Side-chain replacements in a nanobody directed at an XRE family regulator

A site that mixes exposed leucines with charged side chains asks a binder to cover nonpolar surface without leaving nearby polar groups short of partners. The mostly helical site considered here belongs to an XRE family transcriptional regulator from Bacillota, and the binder was a 124-residue nanobody. All structures and binding outcomes were computed, and none was measured experimentally.

Target sequence: MKILLKEIRRKKRLTIREVELLTGISRSAVNRIENEMVSPSMDEMEMLAEGLHMGIVDLFDSDVKYANEEND

Starting nanobody: QVQLQESGGGLVQAGGSLKLSCTASGLVSSLHAMGWFRQIARKKREFVASIVLEISHTNYLDSVKGRFIISRDDAKNTLYLQMNSLKPEDTAVYYCAAKAKPGLLRRVEVANYWGQGTQVTVSS

In silico complex, binder last:
């Protein structure tokens, strides 16, 4: 799974401090999450989505983000 | 400890305007965000508008965007809500709210302080 927080933050022209103010996630945690040093909890994903005004599904990429359809 | 006092409510005809004020007192330097909620009769308090004070980041309920404008006067510790193009559906008790911890002020549960409310009535 790839966390897209750094790219999103830079596109929105936000500092790590501003992400803290918008989401309630500490600056140190925002730094660790966006540099993929830790995996965010689902609660942290909700806080990011709410604070950045985005859907949770827009915050990450994954090969299994959606179920693969295999018909017979 | 923070106390919030609203003023500026009243009766106004549809299409009219009204400006609400909320004066904060006490430990106002501890506040992270301020905002407005409203309670329509027999409904739960709903979010209207807020501002993250340090960065002046504003948020609005979709149905009031473009009609309501949140602003502030830091020298007076006062938050304003300019309400334009008022509709009967905007009739409610309007509450000032404040939040001491980081994060958006968009839900009742995250507010730390509340005012007593001011009635806004919009007649058709």
């Amino acid at each position: 799974m790839k966390i897209l927080l750094k790219e999103i933050r830079r596109k929105k022209r936000l500092t790590i401090r501003e992400v803290e103010l918008l989401t309630g996630i500490s600056r140190s945690a925002v730094n660790r999450i966006e540099n993929e040093m830790v995996s965010p909890s689902m609660d942290e994903m909700e806080m990011l989505a709410e604070g950045l005004h985005m859907g949770i599904v827009d915050l990450f990429d994954s090969d299994v983000k959606y179920a693969n359809e295999e018909n017979d | 400890q923070v106390q919030l006092q609203e003023s500026g409510g009243g009766l106004v005809q549809a299409g009219g305007s009204l400006k609400l004020s909320c004066t904060a007192s006490g430990l106002v330097s501890s506040l992270h965000a301020m905002g407005w909620f409203r309670q329509i009769a027999r409904k739960k308090r709903e979010f209207v508008a807020s501002i993250v004070l340090e960065i002046s980041h504003t948020n609005y309920l979709d149905s009031v965007k473009g009609r309501f404008i949140i602003s502030r006067d830091d020298a007076k510790n006062t938050l304003y809500l300019q309400m334009n193009s008022l509709k009967p559906e905007d009739t409610a008790v309007y509450y000032c709210a404040a939040k001491a911890k980081p994060g958006l002020l968009r839900r009742v549960e995250v507010a730390n302080y509340w005012g007593q409310g001011t009635q806004v009535t919009v007649s058709s």

Numbering runs sequentially along each chain, without an antibody scheme. Every replacement was in the nanobody, and each variant was compared with its parent, the best design up to that point.

The P102R/G103Y/R107S variant altered CDR3, where P102 grazed target E20, L21 and G24, G103 made a backbone hydrogen bond with target L21, and R107 formed a salt bridge with target E50. The predicted binding outlook was strongly negative. No reliable pose emerged, so crowding near the backbone bond and loss of the charge pair were both possible causes.

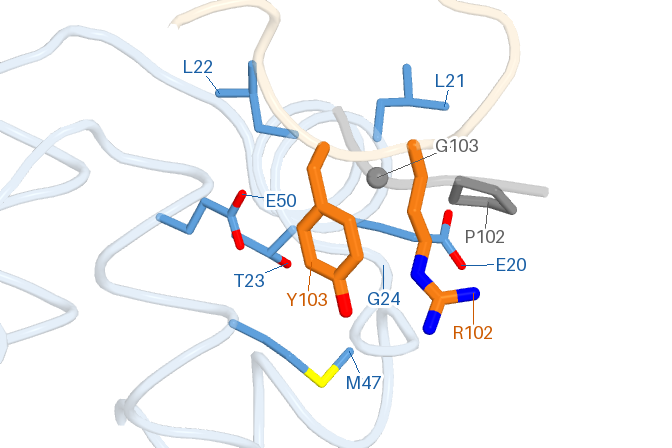
G103Y and P102R near target E20, L21 and G24, with old side chains gray, new ones orange and target residues blue. Each close-up shows one of several predicted models, with close polar atoms joined by dashes; the text follows the consensus of the predictions, so the two can differ.

I55N/R106K replaced a CDR2 isoleucine lying against target L22 and a CDR3 arginine that brushed target E50. This variant was predicted to perform far worse than the parent. Its placement was uncertain. A polar amide would be a poor partner for leucine, although the lysine may also have contributed.

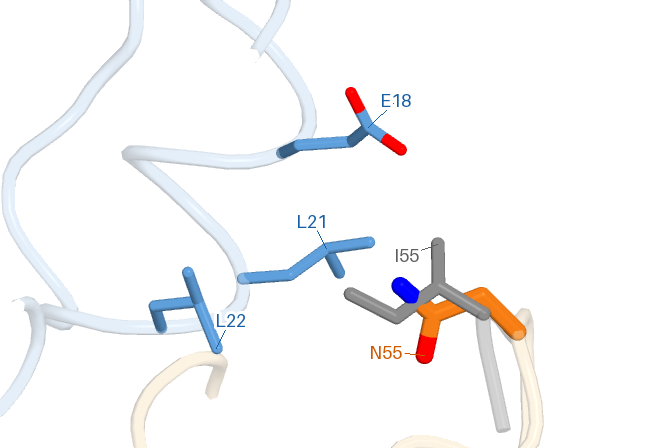
I55N beside target E18, L21 and L22.

L104Q/R107H changed the salt-bridging arginine and a CDR3 leucine that covered target L22 and G51 while hydrogen bonding to L22 through its backbone. The change seemed to help predicted binding, and the variant became the parent. Q104 hydrogen bonded to the backbone of target L22 and G51, H107 bonded to and rested against target E50, and nanobody R106 settled against E50 too. A close polar fit apparently could stand in for the salt bridge, though neither replacement was isolated.

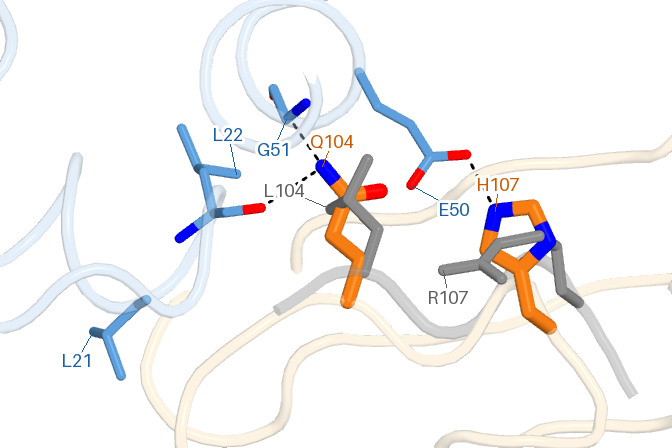
L104Q and R107H with target L22, E50 and G51.

E54V/G103N replaced the backbone-bonded glycine and a CDR2 glutamate that paired with target R17 and lay against target L21. Binding was predicted to be much weaker than the parent's, and no dependable complex was obtained. Valine cannot form a salt bridge, and asparagine lacks glycine's backbone freedom, so either could have been responsible.

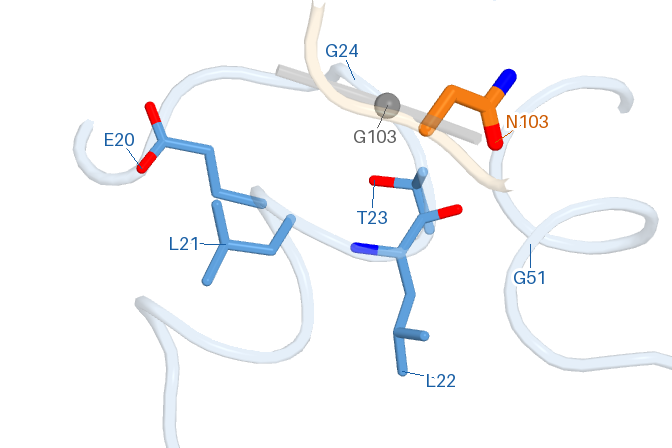
G103N near target L21, L22 and T23.

P102M/G103D changed the same glycine and the preceding proline, which in this parent rested on target E20. The modelled outlook was markedly unfavorable, and the nanobody could not be placed with confidence. Aspartate may have crowded the backbone contact or been repelled by the acidic surroundings, while removing proline may have loosened the loop.

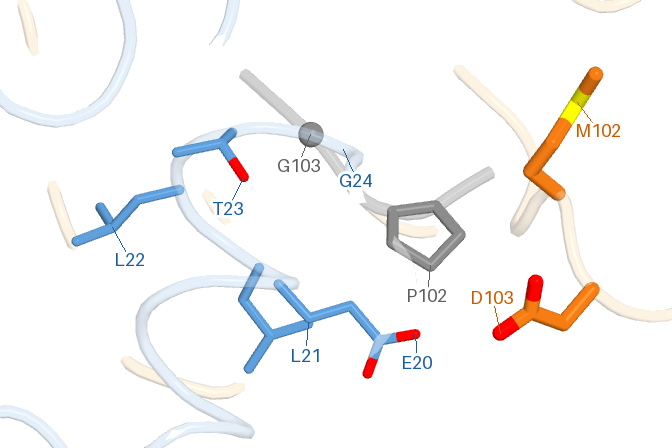
G103D and P102M near target E20 and L21, with the variant laid onto the parent's pose.

V52F/E54D/H107Y replaced a CDR2 valine in slight contact with target L21, the glutamate paired with target R17, and the histidine bonded to target E50. Predicted performance fell far below the parent's, leaving no trustworthy pose. Aspartate keeps the charge but has less reach, and either larger aromatic ring might have fitted poorly.

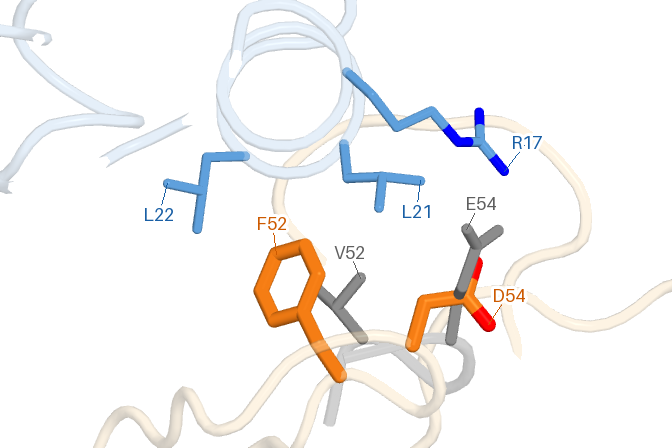
E54D and V52F with target R17, L21 and L22.

V28T/A100T/Q104L altered residues in CDR1 and CDR3 that had no steady target contact, together with the glutamine bonded to the backbone of target L22 and G51. The combination appeared to improve predicted binding and was carried forward. L104 regained its backbone bond with target L22 and lay against L22, E50 and G51, while H32 in CDR1 recovered its starting contact and hydrogen bond with target L21. Leucine plausibly suited this partly nonpolar patch, but the threonines, which still made no lasting contact, could have acted by shaping the loops.

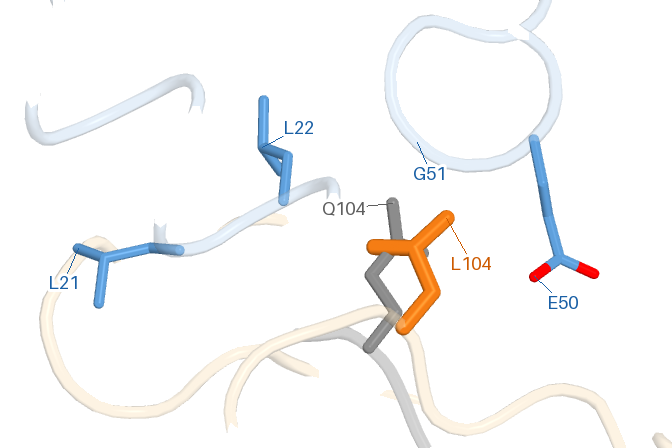
Q104L with target L22, E50 and G51.

H32N/H107R replaced the histidine bonded to the backbone of target L21 and the one bonded to target E50. This binder was expected to bind more weakly than the parent. N32 only grazed L21, and R107 only grazed E50 without restoring the original salt bridge. The lost hydrogen bonds and ring contacts probably explained the decline, and opposite charges alone evidently did not ensure pairing.

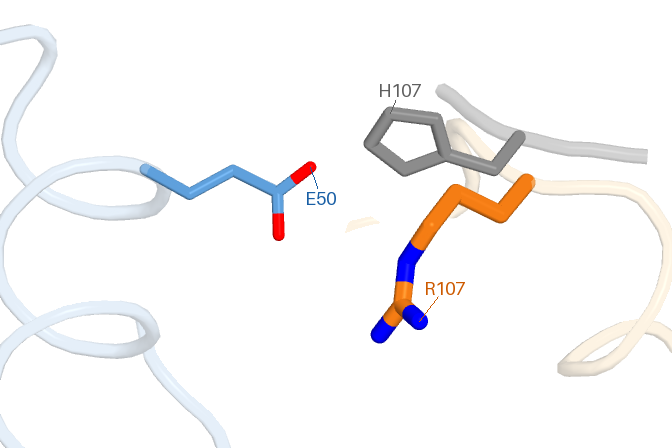
H107R beside target E50.

P102Y replaced only the proline, which now made slight contact with target E20, L21 and G24. The predicted outlook was positive, and this variant became the parent. Y102 hydrogen bonded to target R17 and lay against E20 and L21, while nanobody I55 gained contact with target E18. Tyrosine probably suited the position because its ring could cover nonpolar surface while its hydroxyl reached a polar partner.

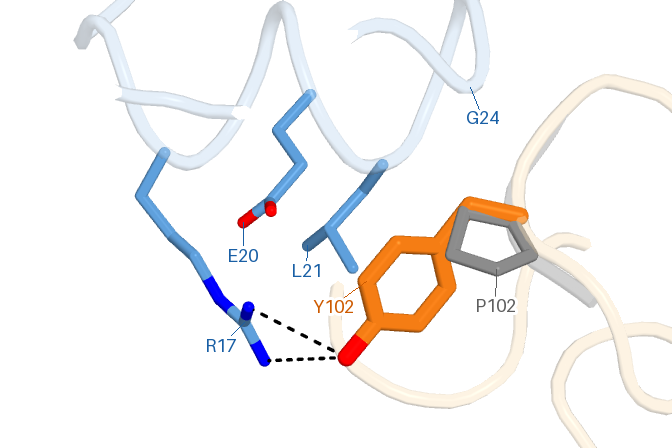
P102Y with target R17, E20 and L21.

I55H/G103Q changed the isoleucine, now touching target E18, L21 and L22, and the glycine bonded to L21. The variant was predicted to perform much worse than the parent, and its binding mode was unresolved. A polar ring may have matched the leucines poorly, and glutamine again put a side chain where glycine had none.

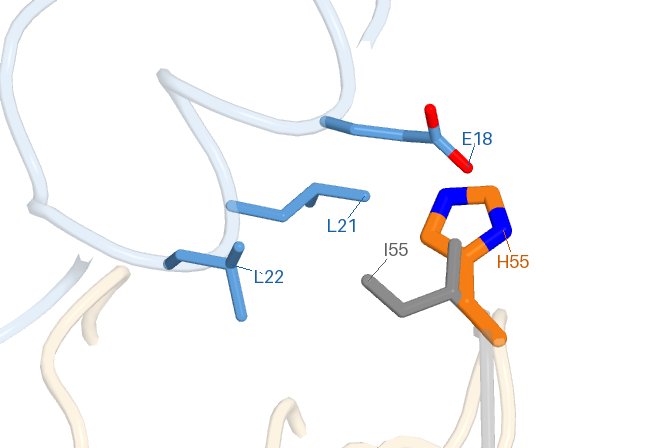
I55H near target E18, L21 and L22, with the variant laid onto the parent's pose.

H57S/Y102M/L104F replaced a CDR2 histidine resting on target L22, the tyrosine bonded to target R17, and the leucine covering target L22 and G51. The changes seemed to hurt predicted binding severely. S57 scarcely reached L22, and M102 kept contact with target E20 and L21 but lost the bond to R17. These losses apparently outweighed the contacts of F104, which covered the same patch as leucine and made a backbone bond to L22, and the added contact of nanobody R106 and H107 with target E50.

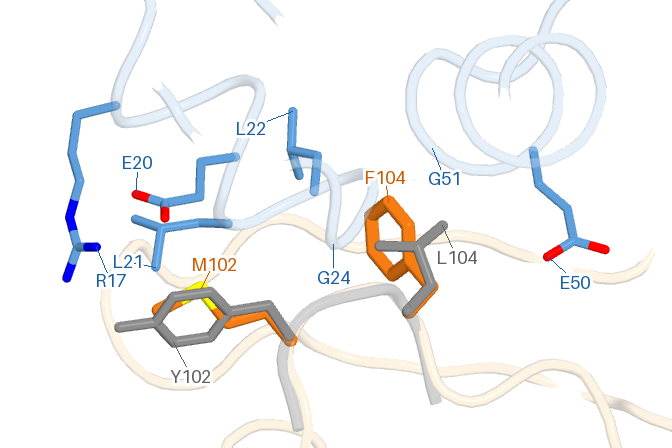
Y102M and L104F with target R17, L21, L22 and G51.

I55A shortened the side chain spanning target E18, L21 and L22. Computed binding was weaker than the parent's. A55 only brushed L21, and a new contact between nanobody V52 and target L22 did not make up the difference. This single replacement suggested that nonpolar bulk at position 55 mattered.

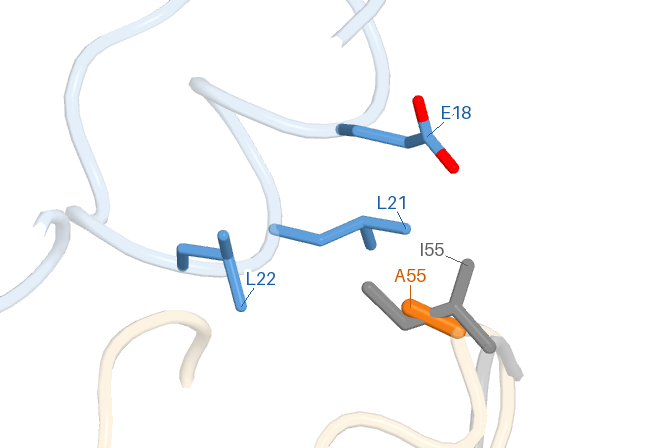
I55A with target E18, L21 and L22.

Y102H/G103M/R106Y altered the tyrosine bonded to target R17, the glycine bonded to target L21, and the arginine at the edge of target E50. The predicted outlook was very poor, with no credible pose to inspect. Histidine's shorter reach, methionine's bulk and the lost positive charge were all candidate explanations.

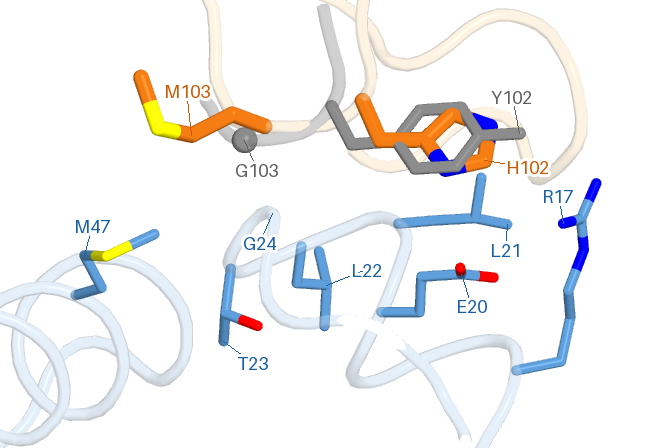
G103M and Y102H near target R17, E20 and L21.

Y102W/L104R replaced the tyrosine lying across target E20 and L21 and the leucine against target L22 and G51. The variant was modelled as far inferior to the parent and had no well-defined position on the target. Tryptophan lacks the hydroxyl suited to target R17, and arginine may have brought charge onto a largely nonpolar contact.

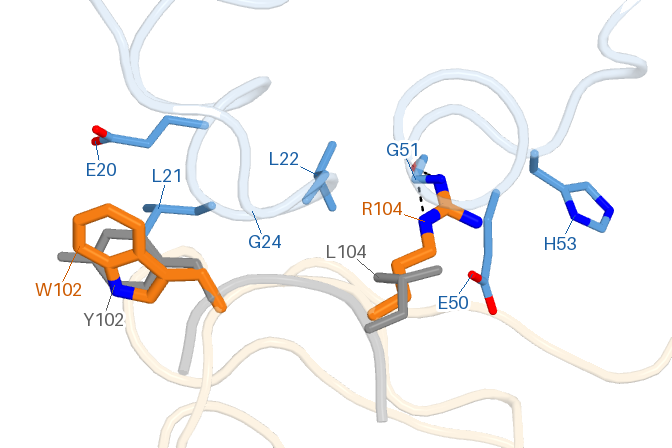
L104R and Y102W near target E20, L21, L22 and G51.

H32N/Y102A/V110N changed the histidine bonded to target L21, the tyrosine bonded to target R17, and a CDR3 valine with no steady contact. Together they appeared to do substantial harm to predicted binding. N32 again only grazed L21, A102 touched just target E20, and N110 remained unengaged. Stripping both rings and their hydrogen bonds from around L21 was the likely cause.

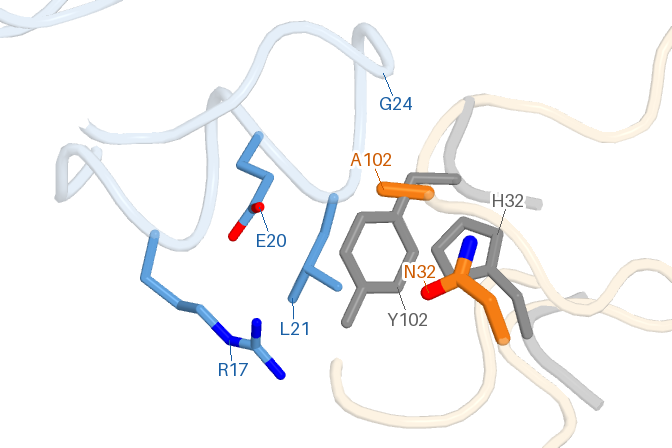
Y102A and H32N with target R17, E20 and L21.

G103N replaced only the glycine whose backbone bonded to target L21. This binder was predicted to bind far more weakly than the parent. N103 kept that bond and added contact with target T23, so the contacts did not explain the result. Since every variant lacking this glycine fared badly, the loop may have needed a conformation or close approach that a side chain hinders.

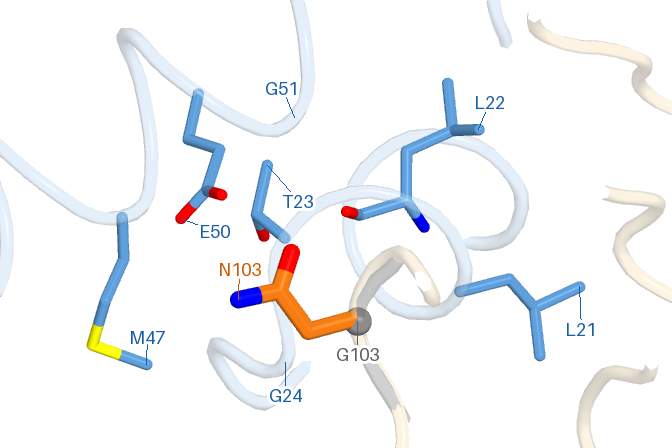
G103N with target L21, L22 and T23.

The best design overall was the variant that introduced P102Y, carrying V28T/A100T/P102Y/R107H relative to the start. It was predicted to bind far better than the starting nanobody, with a confidently modelled interface.

Final nanobody: QVQLQESGGGLVQAGGSLKLSCTASGLTSSLHAMGWFRQIARKKREFVASIVLEISHTNYLDSVKGRFIISRDDAKNTLYLQMNSLKPEDTAVYYCAAKTKYGLLRHVEVANYWGQGTQVTVSS

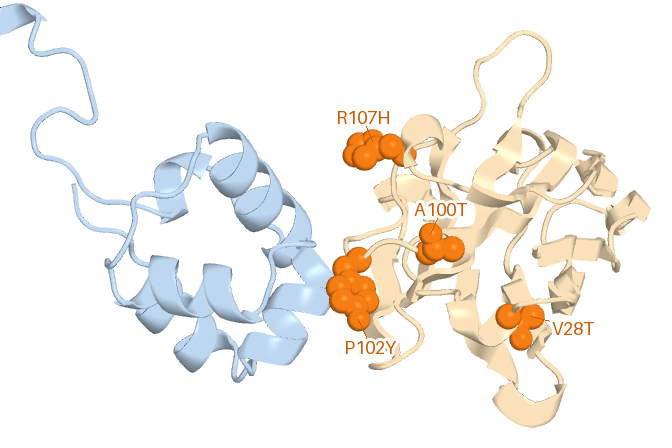
The final complex, with the target pale blue, the nanobody pale orange and side chains differing from the start as orange spheres.

The predictions favored a binder that covered target L21 and L22 and satisfied the polar groups around them. Single replacements gave the clearest support to a bulky nonpolar residue at nanobody position 55, tyrosine at 102 reaching target R17, and glycine at 103 beside the L21 backbone. Combined replacements gave less direct support to H32 bonding to that backbone, E54 pairing with R17, H57 and L104 against L22, and H107 bonding to target E50. The predictions argued against any tested side chain at 103, trimming the residues that cover the leucines, and giving up the hydrogen bond from 102 to R17.